The starting design was a 67-residue minibinder against the DNA mismatch repair protein MutT from Phyllobacterium, and the target chain here may be just one domain of that protein.

Target sequence: MDQIPLSATVDGVSAVCIRDQAFLLVERGREPSKGWLAFPGGRREEGETPQEAAIRELLEETGLVATEVSYLTTVTFDYSTAEFPSPKPFRLAVFLAHDPMGEAVAADDAASVHWLRVEDMAAFDVTTSVLEVAHHLARSFKS

Starting design: MEKIKKEELLEMLKDKKLMDKAFEELVEEARKKGISEKEIKAYEFLYKNKIKQNPKVVLRLYERVFQ

Predicted structure:
Amino acid sequence: MDQIPLSATVDGVSAVCIRDQAFLLVERGREPSKGWLAFPGGRREEGETPQEAAIRELLEETGLVATEVSYLTTVTFDYSTAEFPSPKPFRLAVFLAHDPMGEAVAADDAASVHWLRVEDMAAFDVTTSVLEVAHHLARSFKS
Amino acid sequence: MEKIKKEELLEMLKDKKLMDKAFEELVEEARKKGISEKEIKAYEFLYKNKIKQNPKVVLRLYERVFQ
């Protein structure tokens, strides 16, 4: 049966921040993918819209404040392994944060923060979905 | 000189009235440090609209002001 609101179909969120054509990525401090860089983000809390979750996670993990985000896309990935197979894909709603303010500093579960241009991401462990979003957005950087 | 020490802040976060007072003081310290009114208004917006998350908003503002 259907009837689940679209906002209820996403498990987590992320917030894309861009400054001077560089993307804010955080280093994951816990498994899965410990040490990999991703956009700031995390799971939605009960009663929270995806937009509210993106803004909250951005503040909690990096200290940056934003009051408005725009939906970009939903990434579906399967993080089950041969060791822990799971039939439930994880649905991550990706948002662009508008005019995030302050100084990014790693907090909560983030081990570090990085401002990376797309061409510099190859030196790091970055998931395919993060690269895809960053490349898509970078196409508009050509003035 | 810092006006609020982190240990004192953490105690104030346990009580709504003290947390509100700490937030107001941190807003004033942010102004003294030259943090823009636009950024300050964003903290105020988040503080008023996320009651369950208010302690983390206050803590992040403290860190923004005092690093």

Every structure and effect described here was computed, and none has been confirmed by experiment.

The binder sat on the target through helix 3, helix 4 and the loop between them. On helix 3, Ala42, Tyr43 and Leu46 gathered around target Val65, with Leu46 also reaching target Ile55 and Phe45 resting on target Thr67. Lys38 and Glu39 lay against target Met101, and Lys38 formed a salt bridge with target Asp99.

In the binder's loop, Lys50 paired with target Glu52, while Gln53 met target Glu45 and Arg56. On helix 4, Lys56 bridged to target Glu60 and Asp108, Val57 touched target Leu59, Arg60 hydrogen-bonded to the backbone of target Leu59 and Glu60, and Arg64 leaned on target Gly102.

Round 1 was E2V/F45K, and the variant showed better predicted binding. Binder position 2 had no stable contact before or after. Lys45 only grazed target Thr67, where the phenylalanine had packed, and the Lys50 bridge to target Glu52 disappeared. Lysine may suit a partly exposed site, but the contacts don't explain the gain. This variant became the parent sequence, the base for further swaps.

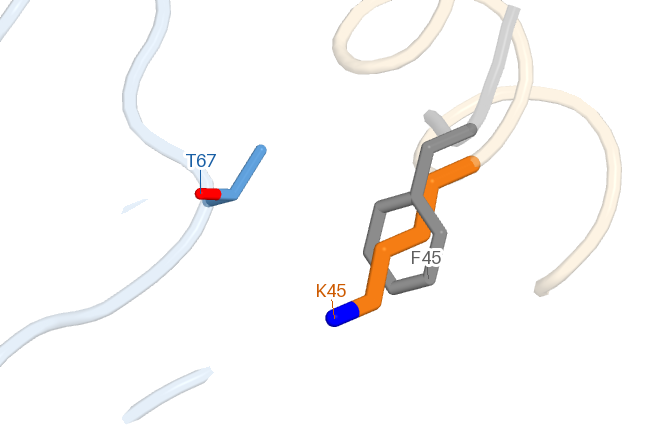
F45K beside target Thr67, with the old side chain in gray, the new one in orange and the target in blue. Throughout, dashed lines are the polar contacts of just the one model drawn; the text goes by what most predictions agree on, which may be fewer bonds.

Under E39D, in round 2, predicted affinity fell sharply. Binder Glu39 had rested against target Met101, and with aspartate there was no reliable bound arrangement. The swap kept the charge and removed one methylene, which suggests that reach mattered.

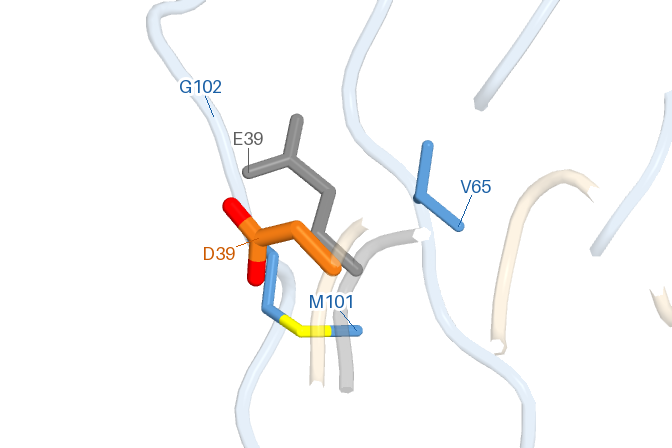
E39D with target Val65, Met101 and Gly102.

Round 3 tried E39Q, which the prediction placed far below the parent sequence. Again the binder could not be placed with confidence. Glutamine has roughly glutamate's length without its charge, so the two results together imply that this spot beside target Met101 needed both. Glu39 stayed.

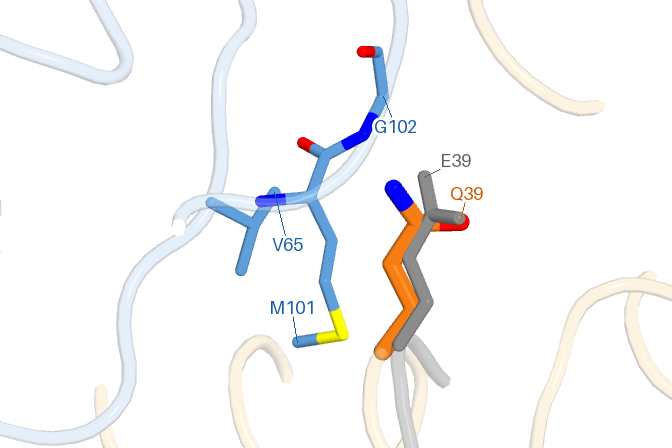
E39Q with target Val65, Met101 and Gly102.

In round 4, K52Q/R60Y seemed to diminish modelled affinity greatly. Binder Gln52 brushed target Glu46 and Gly47, where lysine had made no lasting contact. Tyr60 still lay against target Leu59 and Glu60 and hydrogen-bonded to the latter, but arginine's bonds to their backbone were gone. Binder Lys56 lost target Asp108, paired with target Glu45 and came near the like-charged target Arg56, while Val57 left target Leu59. Losing the arginine may have unsettled helix 4, though neither swap was tested alone.

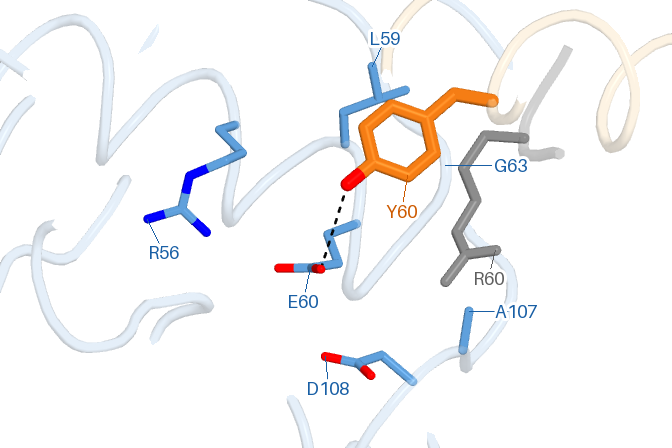
R60Y among target Arg56, Leu59, Glu60, Gly63, Ala107 and Asp108.

Round 5 changed the binder's own Val65, and the V65I variant showed improved binding in the model. Neither side chain held a contact with the target. Elsewhere, binder Lys52 gained a salt bridge to target Glu45, and Arg64 settled back onto target Gly102. The extra methyl group may have adjusted how helix 4 sat. Ile65 joined the parent sequence.

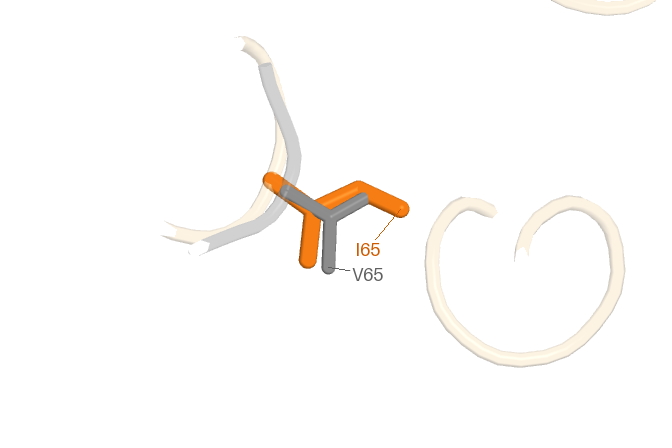
V65I on the binder, with no target residue near enough to draw.

With E24K/R31K in round 6, computed affinity went up, and both swaps were kept. These helix 2 positions had no steady hold on the target in either form, and the only contact change was that binder Arg60 lost its hydrogen bond to the backbone of target Leu59. That doesn't account for an improvement. The added positive charge might have complemented a rather acidic site from a distance.

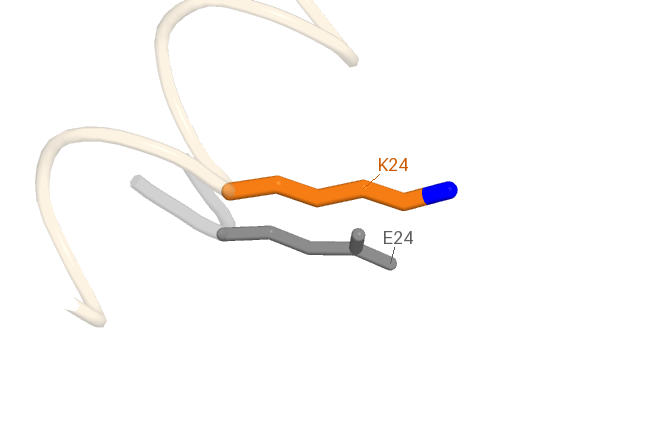
E24K on the binder, with no target residue within drawing range.

Round 7 combined L46Y/K50E/I51L/K56G, and the calculation put it far beneath the parent sequence. No trustworthy pose emerged. Binder Leu46 had been nestled against target Ile55, Arg56 and Leu59, and Lys56 had lain along target Glu60 and paired with Asp108. Lys50 and Ile51 had made little or no contact. Tyrosine could have crowded the hydrophobic patch, and glycine both removes a charge and tends to weaken a helix, but the four swaps can't be separated.

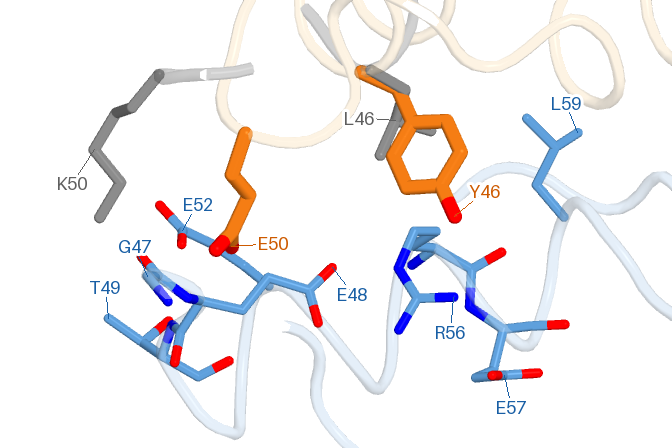
L46Y and K50E laid onto the earlier design's pose, with target Gly47, Glu48, Thr49, Glu52, Arg56, Glu57 and Leu59.

I51L/K56R, in round 8, appeared to cut predicted affinity severely. Binder Leu51 gave up isoleucine's light touch on target Glu46 and Gly47. The new Arg56 kept the contact with target Glu60 and the bridge to Asp108, though it no longer packed against that aspartate. These modest changes hardly explain so large a drop, although the broader guanidinium group may have fitted less well between the two acids.

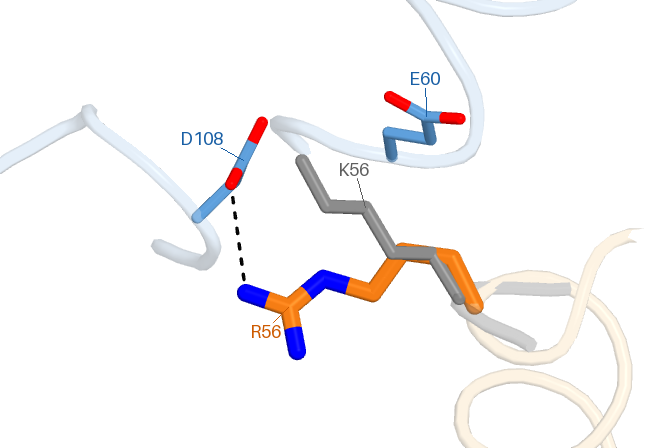
K56R with target Glu60 and Asp108.

Round 9's K38E/N54S variant showed much poorer predicted binding. Binder Glu38 still touched target Met101, but the salt bridge to target Asp99 was lost, as expected for a charge reversal. In the loop, Asn54 had been hydrogen-bonding to target Glu60, and the shorter serine held no contact. Either loss could have mattered, and Arg60 regaining its bond to the backbone of target Leu59 evidently did not compensate.

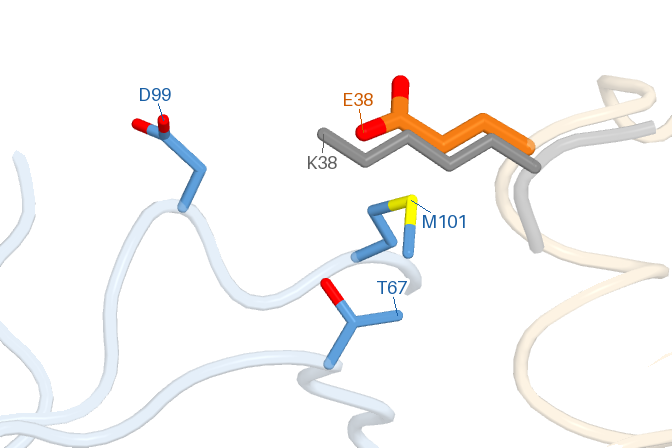
K38E with target Thr67, Asp99 and Met101.

Under Y43H/R64E in round 10, expected affinity dropped steeply. The model found no dependable pose. Binder Tyr43 had covered target Leu59 and Val65, whereas Arg64 had only skimmed target Gly102. A smaller, more polar histidine would plausibly cover those aliphatic side chains less well, and the new glutamate could have been unwelcome near an acidic surface.

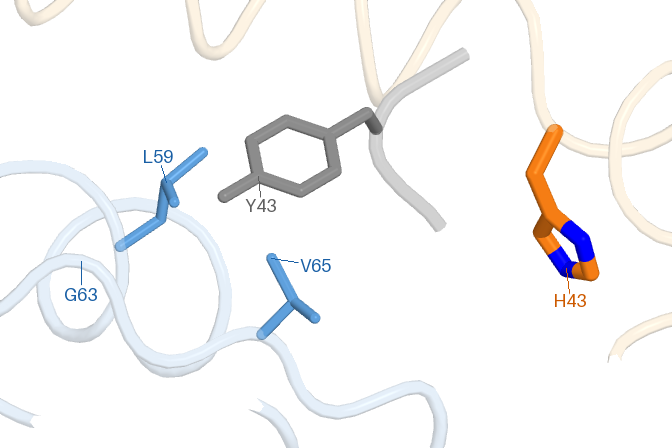
Y43H overlaid on the earlier design's pose, with target Leu59, Gly63 and Val65.

Round 11 brought E39D/Y43D/L46I/R60D, which modelling ranked far below the parent sequence. Its placement was too uncertain to read contacts from. All four binder residues had been engaged: Glu39 with target Val65 and Met101, Tyr43 and Leu46 with the hydrophobic patch, and Arg60 with target Leu59, Glu60 and Ala107. E39D had already done badly alone, and putting carboxylates against nonpolar side chains and backbone carbonyls probably added to the trouble.

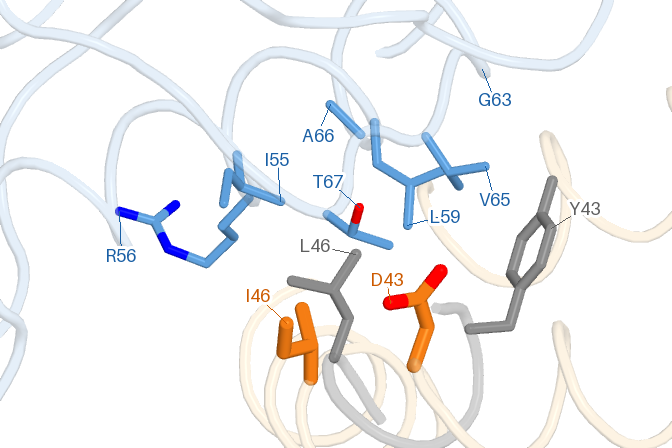
L46I and Y43D laid onto the earlier design's pose, with target Ile55, Arg56, Leu59, Gly63, Val65, Ala66 and Thr67.

In round 12, K38R/K50L seemed to weaken computed affinity a great deal. Locally it looked reasonable, since binder Arg38 kept both target Asp99 and Met101, and Leu50 found a contact with target Glu52. However, the whole binder shifted. Glu39 and Ala42 came off target Val65 and Tyr43 off target Leu59, while Ala42, Lys45 and Leu46 picked up target Met101, Thr67 and Val65, respectively. Helix 3's new seating was presumably the poorer one.

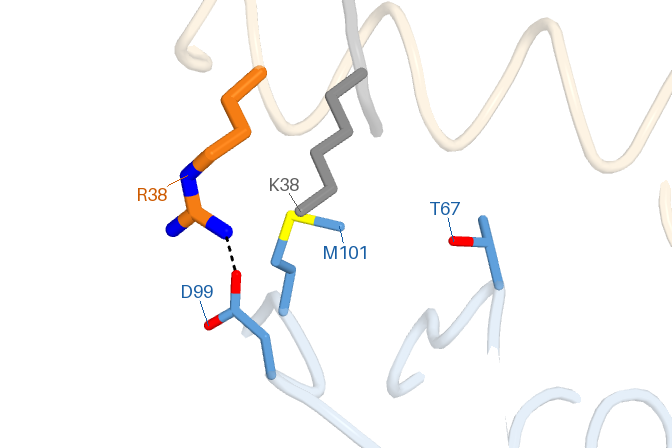
K38R with target Thr67, Asp99 and Met101.

Round 13 tested I51L alone, and the variant showed poorer modelled binding. The glancing contact with target Glu46 and Gly47 vanished again, and binder Arg60 traded packing against target Ala107 for a backbone bond to target Leu59. Moving the side chain's branch point may have altered the loop in this background. The drop was smaller than in round 8, suggesting that K56R had carried a cost there.

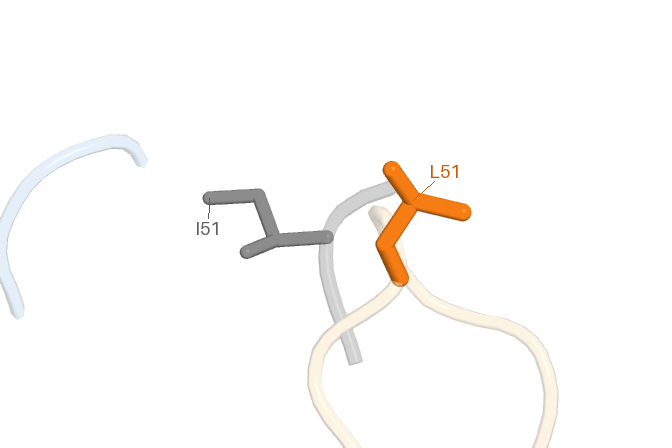
I51L with the old binder laid onto the new pose and no target residue close enough to show.

With Y43W/L46F in round 14, predicted affinity went down heavily. Both larger rings still reached the patch, Trp43 on target Leu59 and Val65, and Phe46 on those two plus Ile55. Around them, binder Glu39 lost target Val65, and target Glu60 lost its hydrogen bond from Asn54 and its packing with Arg60. The extra bulk may have propped the neighboring contacts apart.

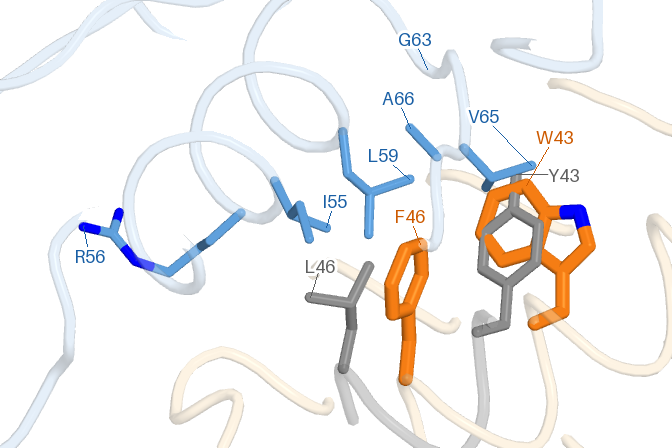
L46F and Y43W with target Ile55, Arg56, Leu59, Gly63, Val65 and Ala66.

Round 15 was E25M/K48E/I51L/Q53Y, which the prediction placed above the parent sequence. Binder positions 25, 48 and 53 had no consistent contact before or after, but this time Leu51 packed against target Arg56. Leu46 moved off target Leu59 onto Val65 and Thr67, Lys45 settled on target Thr67, and Glu39 left target Val65. Since I51L alone had hurt, its companions probably either repositioned the loop or outweighed its cost. All four swaps were carried forward.

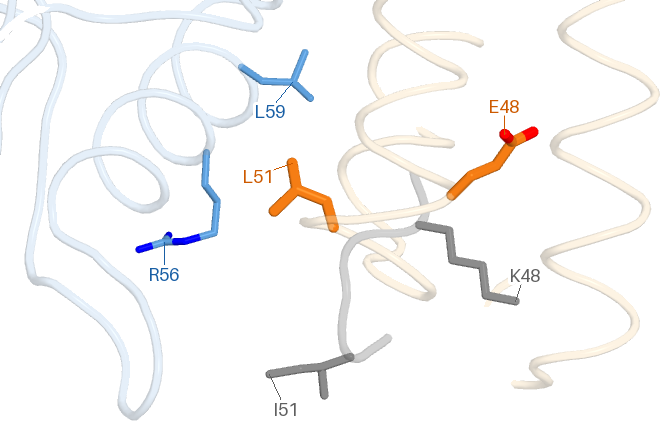
I51L and K48E with target Arg56 and Leu59, the old binder laid onto the new pose.

K21R/L46E, in round 16, appeared to reduce predicted affinity drastically. No convincing complex was modelled. Binder Lys21, on helix 2, had held no target contact, while Leu46 had lain against target Ile55, Val65 and Thr67. Burying a charge there is the likelier cause, although it wasn't isolated.

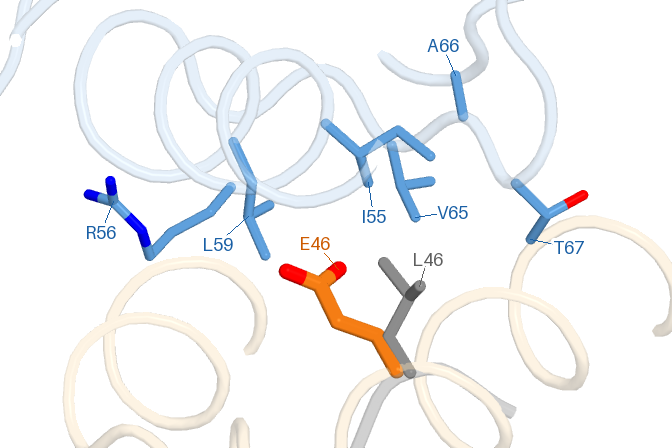
L46E laid onto the earlier design's pose, with target Ile55, Arg56, Leu59, Val65, Ala66 and Thr67.

The best design overall came from round 15 and carried E2V/E24K/E25M/R31K/F45K/K48E/I51L/Q53Y/V65I. It was predicted to bind far better than the start, with a confidently modelled interface.

Final design: MVKIKKEELLEMLKDKKLMDKAFKMLVEEAKKKGISEKEIKAYEKLYENKLKYNPKVVLRLYERIFQ

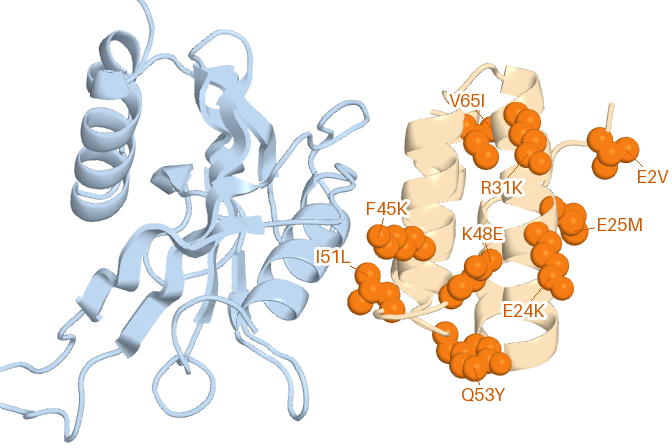
The final complex, with the target in pale blue, the binder in pale orange and side chains that differ from the start as orange spheres.

For this target, the predictions favored a hydrophobic center of moderate bulk, with binder Ala42, Tyr43, Leu46 and Val57 covering target Ile55, Leu59 and Val65. Around it they favored closely matched polar residues: Lys38 at target Asp99, Glu39 at target Met101, Asn54 at target Glu60, Lys56 between target Glu60 and Asp108, and Arg60 on the backbone of target Leu59 and Glu60. Binder Lys50 also ended up paired with target Glu52, and Leu51 against target Arg56, though that leucine was favored only with its round 15 companions.

The clearest thing to avoid was shortening or neutralizing binder Glu39. Variants that put charges or bigger rings in the center, reversed interface charges, or replaced Lys38 or Lys56 with arginine also fared badly, always with several swaps at once. The predicted gains came from keeping the central residues and varying the rim and positions away from the target.